# Fitting a minibinder to an ArsR-family regulator

Let's begin with a phenylalanine. It sat on a helix near the start of our target, an ArsR-family transcriptional regulator from Duganella, and side chains from both helices of a 66-residue minibinder gathered around its ring.

The target sequence: MKTLTTITTCDEDQFIQYSRRVARLIDQGSELPEESHIMFGDPADLLKLLRADNRALFSAIKDHPGSVSDIAEHLQRQPNAVQRDINELERFGIVAIEKRLIPDHGYVEEVHLTAKRFKLEADLI

The starting binder: SKKKKKRKIIKKLFKQLLKIAKKFLEKGSSPEKIKKLKKLINHLENVIEKIEKGEEPIYSFSEEEV

The predicted pose of the binder on its target:
Amino acid sequence: MKTLTTITTCDEDQFIQYSRRVARLIDQGSELPEESHIMFGDPADLLKLLRADNRALFSAIKDHPGSVSDIAEHLQRQPNAVQRDINELERFGIVAIEKRLIPDHGYVEEVHLTAKRFKLEADLI
Amino acid sequence: SKKKKKRKIIKKLFKQLLKIAKKFLEKGSSPEKIKKLKKLINHLENVIEKIEKGEEPIYSFSEEEV
């Protein structure tokens, strides 16, 4: 699990410049970036992430990593709705779903955050 | 080893960059930006391929590519 993931928007030129900078640092033998980044090219996707319901979901996953059913119980929400929200967060890279083998129980899925902190940054200009 | 771990981290980073670049390409852009994105994608794929073969890639790419 990473210490910090920065969530940001960028346009194509900003992304290309970032990619060039990172590549140059690696060739120069500089330290690899410690921070993880999640980039949205479309601000509408970022707004979907920032829905108020997702704050409670982030807290529930942070405090109670586990199955979708366990998380839904903590939130007092329908499991199907929680599953859809978790799947979206997984596509963005904010959560991970891992299979764990429990003896005498078979495989269960555990949902957990991919970082200890998530920081949102955006340049409006 | 330390070198092997570093290359594994770099490969993962470049796969993430590749994924983002492909998303920009799918979204649609001006012909100029599409050309730049395709060149970047090709470079990222070449770097990943060299890492997987155990070769030492050149990570930087020229200004002509962007």
């Amino acid at each position: 699990m990473k210490t910090l993931t920065t969530i940001t928007t960028c346009d194509e030129d900003q992304f290309i410049q970032y990619s060039r900078r990172v590549a140059r640092l690696i060739d120069q033998g500089s330290e690899l970036p410690e921070e993880s980044h999640i980039m949205f090219g479309d601000p509408a996707d970022l707004l979907k992430l920032l829905r108020a319901d997702n704050r409670a979901l982030f807290s529930a996953i942070k405090d109670h990593p586990g199955s979708v059913s366990d998380i839904a119980e903590h939130l007092q929400r329908q499991p199907n709705a929680v599953q859809r929200d978790i799947n979206e967060l997984e596509r963005f890279g904010i959560v991970a779903i891992e299979k764990r083998l429990i003896p005498d129980h078979g495989y269960v899925e555990e949902v957990h955050l991919t970082a200890k902190r998530f920081k949102l940054e955006a340049d409006l200009i | 080893s330390k070198k092997k771990k570093k290359r594994k981290i770099i490969k993962k980073l470049f796969k993430q960059l590749l994924k983002i670049a492909k998303k920009f390409l799918e979204k649609g852009s001006s012909p100029e930006k599409i050309k730049k994105l395709k060149k970047l994608i090709n470079h990222l794929e070449n770097v990943i391929e060299k890492i997987e073969k155990g070769e030492e890639p050149i990570y930087s790419f020229s200004e002509e590519e962007v």

That phenylalanine was target F15. The binder's first helix ran past it toward target I26, the second helix lay by target E12, and the tail loop reached target D27. Everything you will hear about structure and binding was computed, and none of it was measured. A script chose the edits, making each trial on the best design so far, which I'll call the parent sequence.

## 1. K6R/K23R

I'd call K6R/K23R a big winner for predicted binding. On the first helix, binder K6 had only grazed target G29 and S30, whereas R6 hydrogen-bonded to the backbone of I26 and S30 and lay against G29 and L32. Binder K23 had no lasting partner, but R23 bonded to the backbone of target M39 and R91 and rested on F40 and F92.

Arginine's long reach and flat, donor-rich tip plausibly suited these backbone carbonyls, though the trial could not divide the credit. Both edits were carried forward.

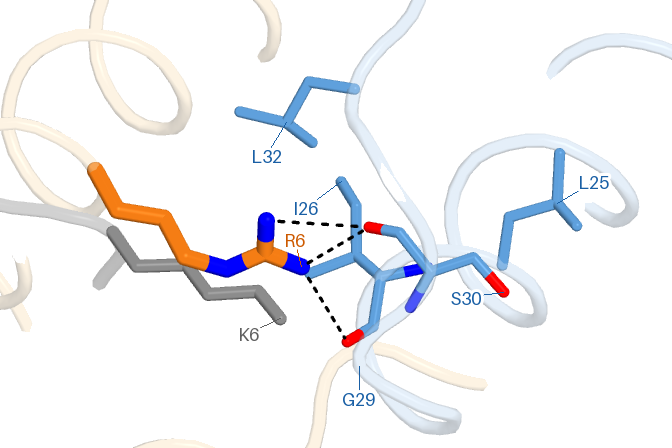
K6R beside target I26, G29, S30 and L32, with the old side chain in gray, the new one in orange and target residues in blue. The close-ups each come from a single predicted structure, whose polar contacts are dashed; the text goes by what most predictions agree on, which may be fewer bonds.

## 2. L40R/E63L

Introduced into the binder, L40R/E63L left the predicted affinity about where it was. On the second helix, R40 gave up leucine's contact with target F15 for packing on I16 and a hydrogen bond to S19, while coming near the like-charged R20. In the tail, L63 lost glutamate's salt bridge to that same R20. Gains and losses may have cancelled, and the parent sequence stayed.

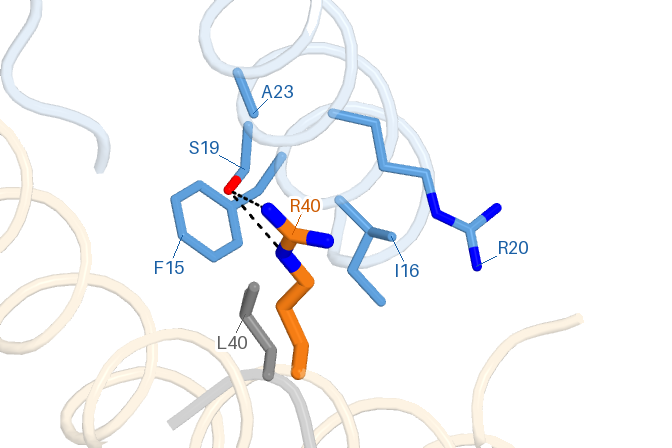
L40R with target F15, I16, S19 and R20.

## 3. I20L

Upon I20L, the complex was predicted to form less readily. Isoleucine, on the first helix, had touched target F15 and M39, but leucine kept only F15. Binder R23 also lost its hold on target M39 and F40. In this setting, moving the side chain's branch apparently loosened the fit against the target's strand. The edit was dropped.

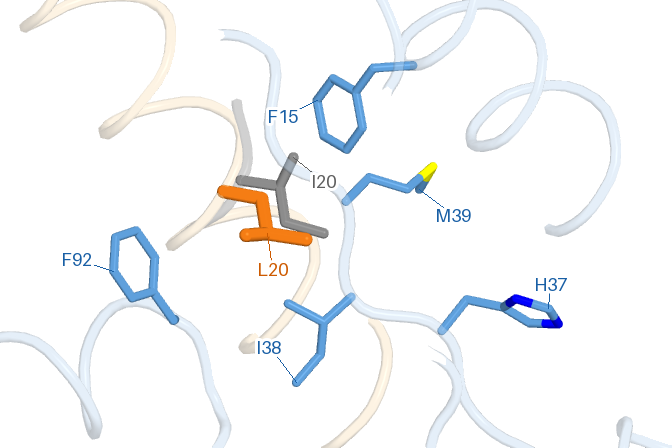
I20L with target F15, I38, M39 and F92.

## 4. I20M

I'd call I20M a winner in the predictions. Methionine retained target F15 and M39 and reached I38 too, while binder F24 gained packing on target M39 and F40. A flexible, unbranched chain probably settled more easily between the target's helix and strand. This design became the parent sequence.

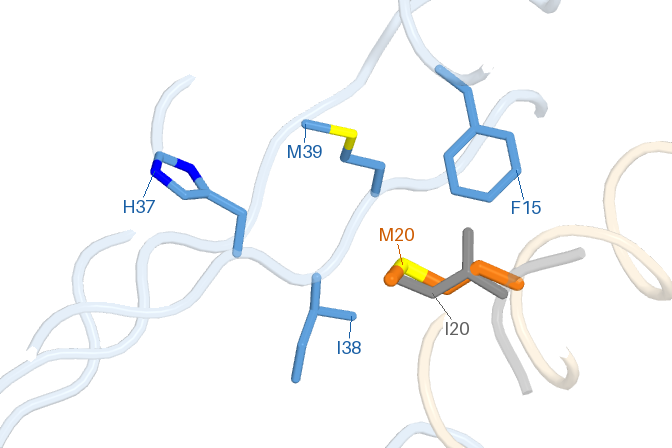
I20M with target F15, I38 and M39.

## 5. E63D

With E63D in the binder, the computed affinity was conserved. In this parent sequence the tail's glutamate only brushed target R20, and the shorter aspartate formed a salt bridge with it. An ion pair on a loop may repay little more than the cost of displacing water. The edit was not kept.

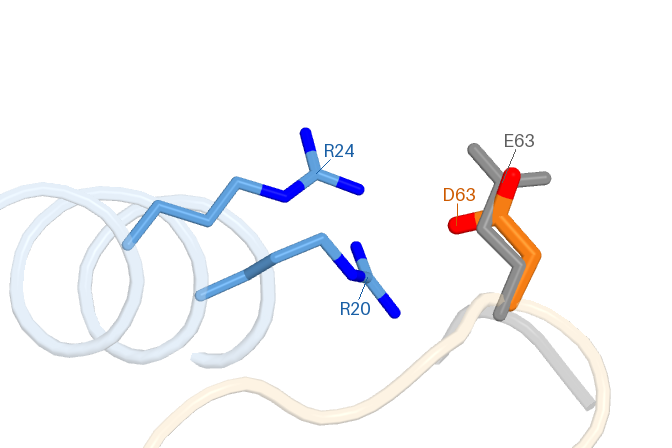
E63D with target R20 and R24.

## 6. K19Y/F24H

Upon K19Y/F24H, the modelled complex formed more readily. Both positions lay on the first helix. Y19 exchanged lysine's salt bridge with target E90 for packing on R91 and F92. H24 covered less surface than phenylalanine had, but stayed against target C10, F15 and G41 and added hydrogen bonds to the backbone of M39 and G41.

Histidine can pack as a ring while satisfying polar backbone groups, which may have helped, although tyrosine's share was unknown. Both edits joined the parent sequence.

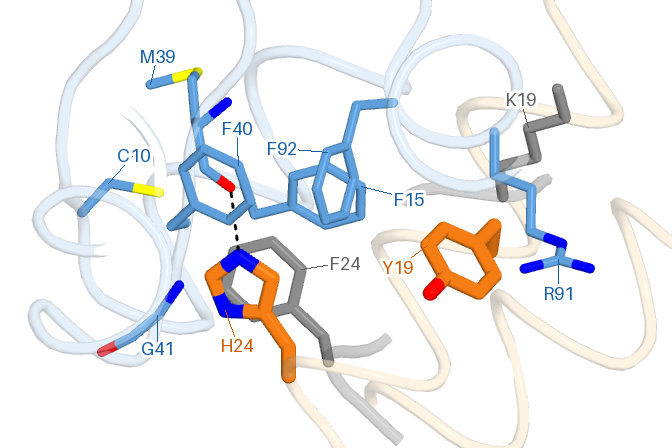
K19Y/F24H with target C10, F15, M39, G41, R91 and F92.

## 7. K36R

I'd call K36R neutral for predicted binding. On the second helix, either side chain made a salt bridge with target D13 and leaned on I16. Lysine evidently supplied the charge and length already, and it stayed.

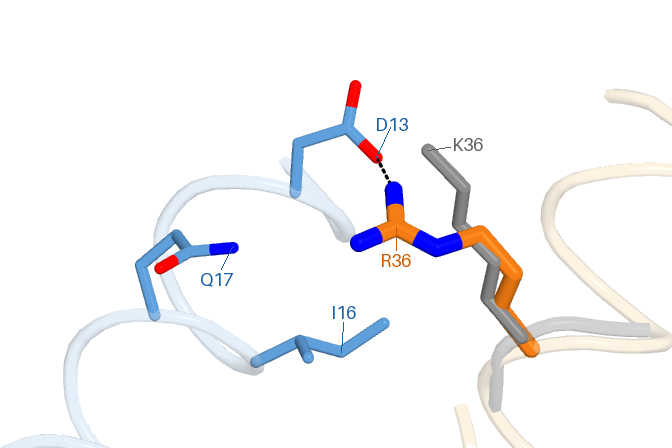
K36R with target D13 and I16.

## 8. R23A

Introduced into the binder, R23A compromised the predicted affinity. By now R23 had shifted to a salt bridge with target D45, despite the positive K48 nearby. Alanine made no lasting contact, and binder M20 lost its packing on target F40 and F92. Arginine therefore seemed to provide a charge pair and also to steady the neighboring hydrophobic contacts. It was retained.

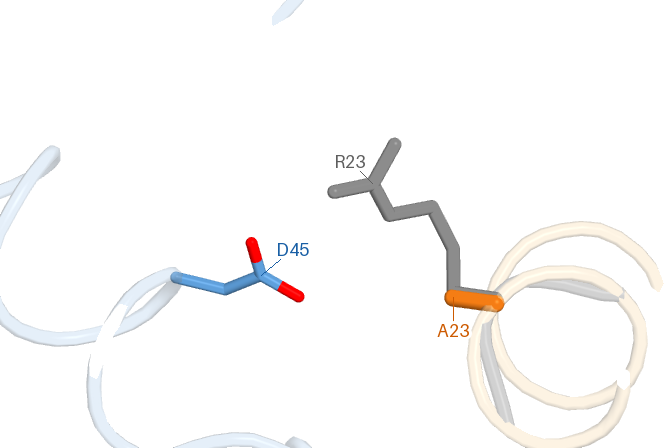
R23A with target D45.

## 9. H24L

Upon H24L, the complex was expected to form less readily. Leucine still touched target F15 and G41, but it lost C10 and could not hydrogen-bond to the backbone of M39 or G41. Binder M20 also slipped off target F40. With histidine changed on its own, I infer that its polar ring offered something a simple hydrophobic chain could not. H24 stayed.

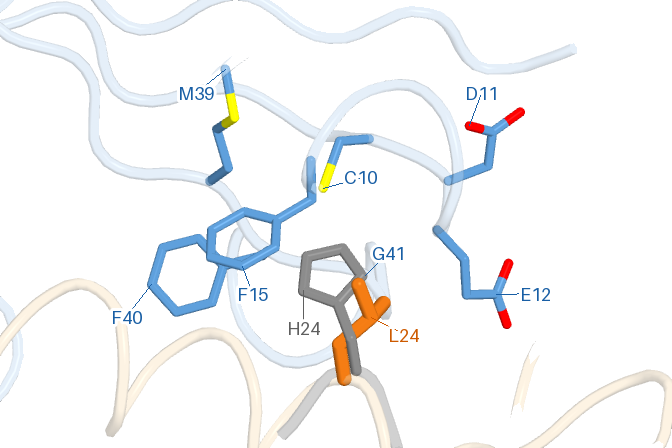
H24L with target C10, F15, M39 and G41.

## 10. L37A

I'd call L37A a loser for computed binding. From the second helix, leucine had rested on target E12 and I16, and alanine fell short of both. Binder A21 also lost target F15, and binder S29 lost a hydrogen bond to target E12. Leucine's bulk probably helped seat this whole end of the binder, and the edit was discarded.

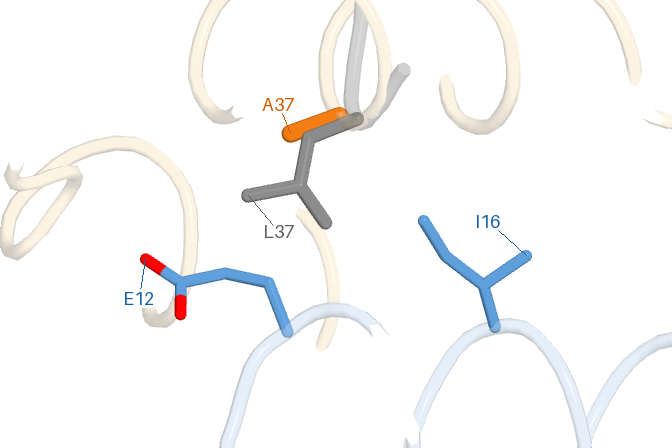
L37A with target E12 and I16.

## 11. I10W/H24F

With I10W/H24F in the binder, the predicted affinity fell sharply. On the first helix, W10 spread from target I26 onto L25 and L32, while binder R6 lost its bond to target S30 and binder Y59 left I26. F24 touched more of the target than histidine had, but without the backbone hydrogen bonds.

Tryptophan may have crowded its neighbors, and the lost bonds may have added to the cost, but neither edit could be blamed alone. Broader contact did not make a better design here, and both were dropped.

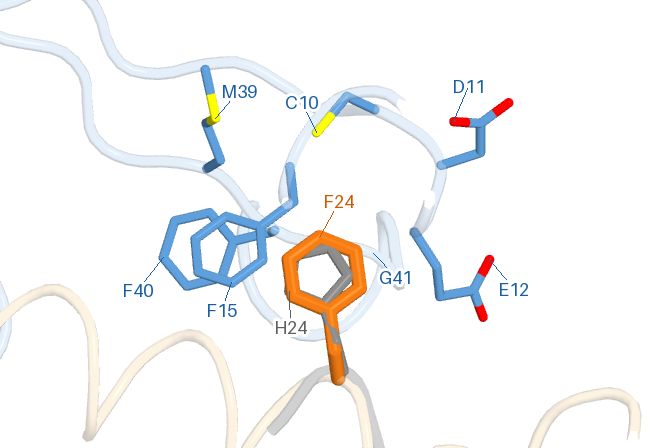
H24F with target C10, E12, F15, M39 and G41.

## 12. S29L/V66M

Upon S29L/V66M, the modelled complex formed about as readily as before. In the loop between the helices, L29 replaced serine's hydrogen bonds to target E12 with packing, and binder K33 gained a salt bridge to E12. At the tail's tip, M66 only skimmed target I16, where valine had packed. The new ion pair may have offset these losses. The parent sequence was unchanged.

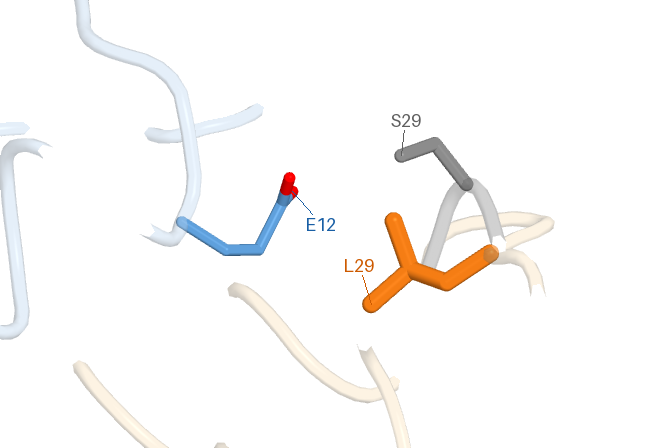
S29L with target E12.

## 13. I9E/M20L

I'd call I9E/M20L neutral in the predictions. Early in the first helix, E9 largely gave up isoleucine's contact with target L32. L20 kept target F15 and F40 and traded F92 for I38.

Recall that leucine had fared worse at position 20 in trial 3. Here it did reach the target's strand, so its fit may have depended on its neighbors, now including Y19 and H24, although the accompanying I9E clouded the comparison. Neither edit was kept.

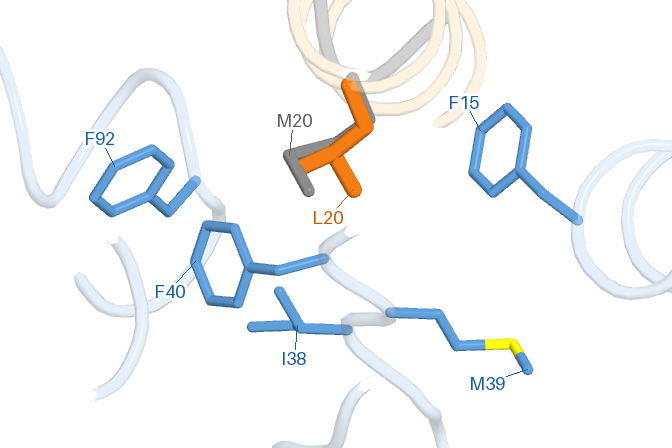
M20L with target F15, I38, F40 and F92.

## 14. L17M/Y59R

Introduced into the binder, L17M/Y59R weakened the expected affinity. On the first helix, M17 moved from target F15 and Y18 toward S19 and V22. In the tail, Y59 had lain across target A23, I26 and D27, with a backbone hydrogen bond to D27. Arginine scarcely reached D27 despite its opposite charge, and binder S60 lost a bond there too. Either loss of packing could have been responsible, and the pair was dropped.

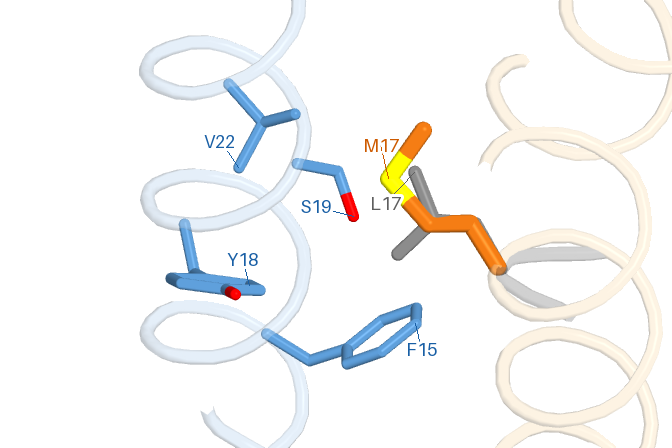
L17M with target F15, Y18, S19 and V22.

## 15. A21W/P57N

Upon A21W/P57N, the complex was predicted to form far less readily. On the first helix, W21 kept alanine's contact with target F15 and added a hydrogen bond to S19, but binder L40 lost both of those residues. In the tail, N57 lost proline's faint contact with target D27. Tryptophan may have wedged the second helix away, and removing proline may have loosened the tail. Both edits were discarded.

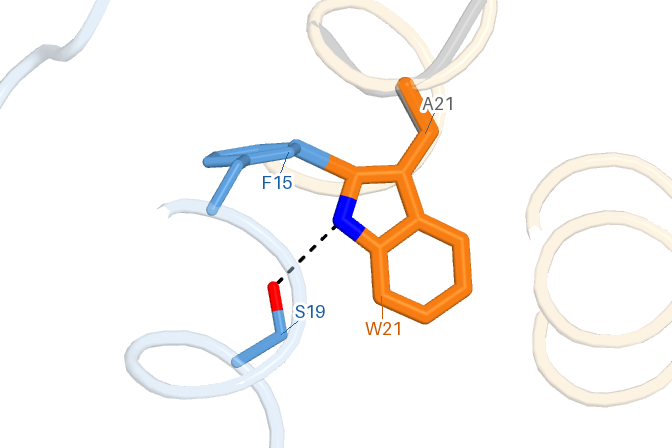
A21W with target F15 and S19.

## 16. S29R

I'd call S29R neutral for predicted binding. The loop's serine had hydrogen-bonded to target E12, while arginine hardly touched it and made no salt bridge. Together with trial 12, this suggested that serine's bonds contributed little overall. The parent sequence stayed.

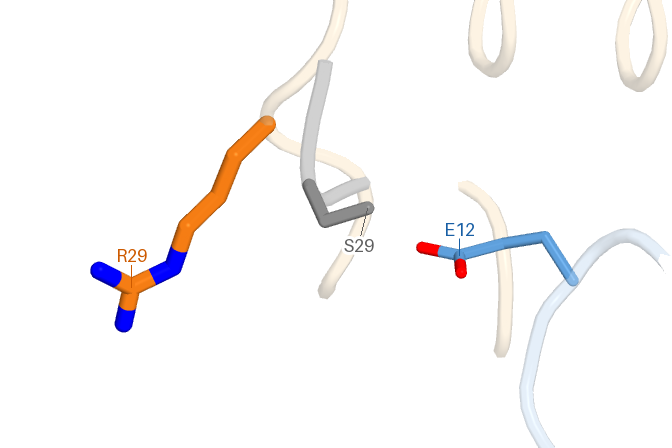
S29R with target E12.

## What this target wanted

The best design came from trial 6 and carried K6R/K19Y/I20M/K23R/F24H. It was predicted to bind far better than the start, with a confidently modelled interface.

Its sequence: SKKKKRRKIIKKLFKQLLYMAKRHLEKGSSPEKIKKLKKLINHLENVIEKIEKGEEPIYSFSEEEV

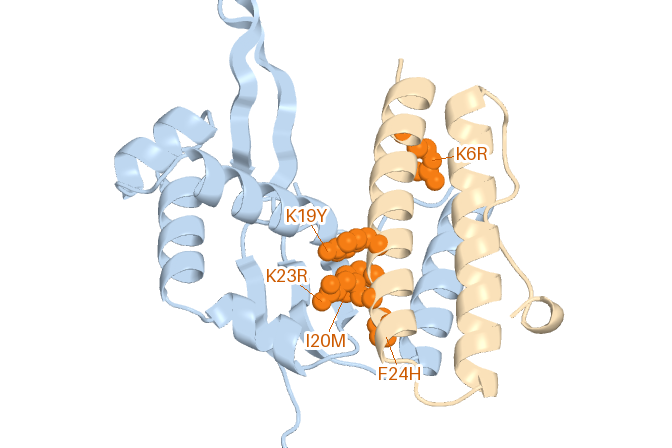
The whole final complex, with the target in pale blue, the binder in pale orange and side chains that differ from the start as orange spheres.

The predictions favored a snug hydrophobic collar around target F15, built from binder L17, M20, A21 and L40, with L37 supporting it on target E12 and I16. Position 20 did best when it reached the target's strand, which methionine did and leucine managed in one setting.

Beside that collar, the models favored polar side chains able to reach their partners: histidine at 24 for the backbone of target M39 and G41, and arginine at 23 for target D45. Arginine at 6, bonding to target S30, and tyrosine at 19, lying on target R91 and F92, belonged to improved designs but were never tested alone. Binder I10, F14 and Y59 covered target I26, and the tail held D27.

The predictions argued against trimming R23 or L37 to alanine and against a purely hydrophobic residue at 24. Designs with tryptophan at 10 or 21, or without L17 and Y59, also fared worse, though each involved paired edits. Positions 29, 36 and 63 tolerated the changes tried, and new charge pairs at the rim brought no clear predicted gain.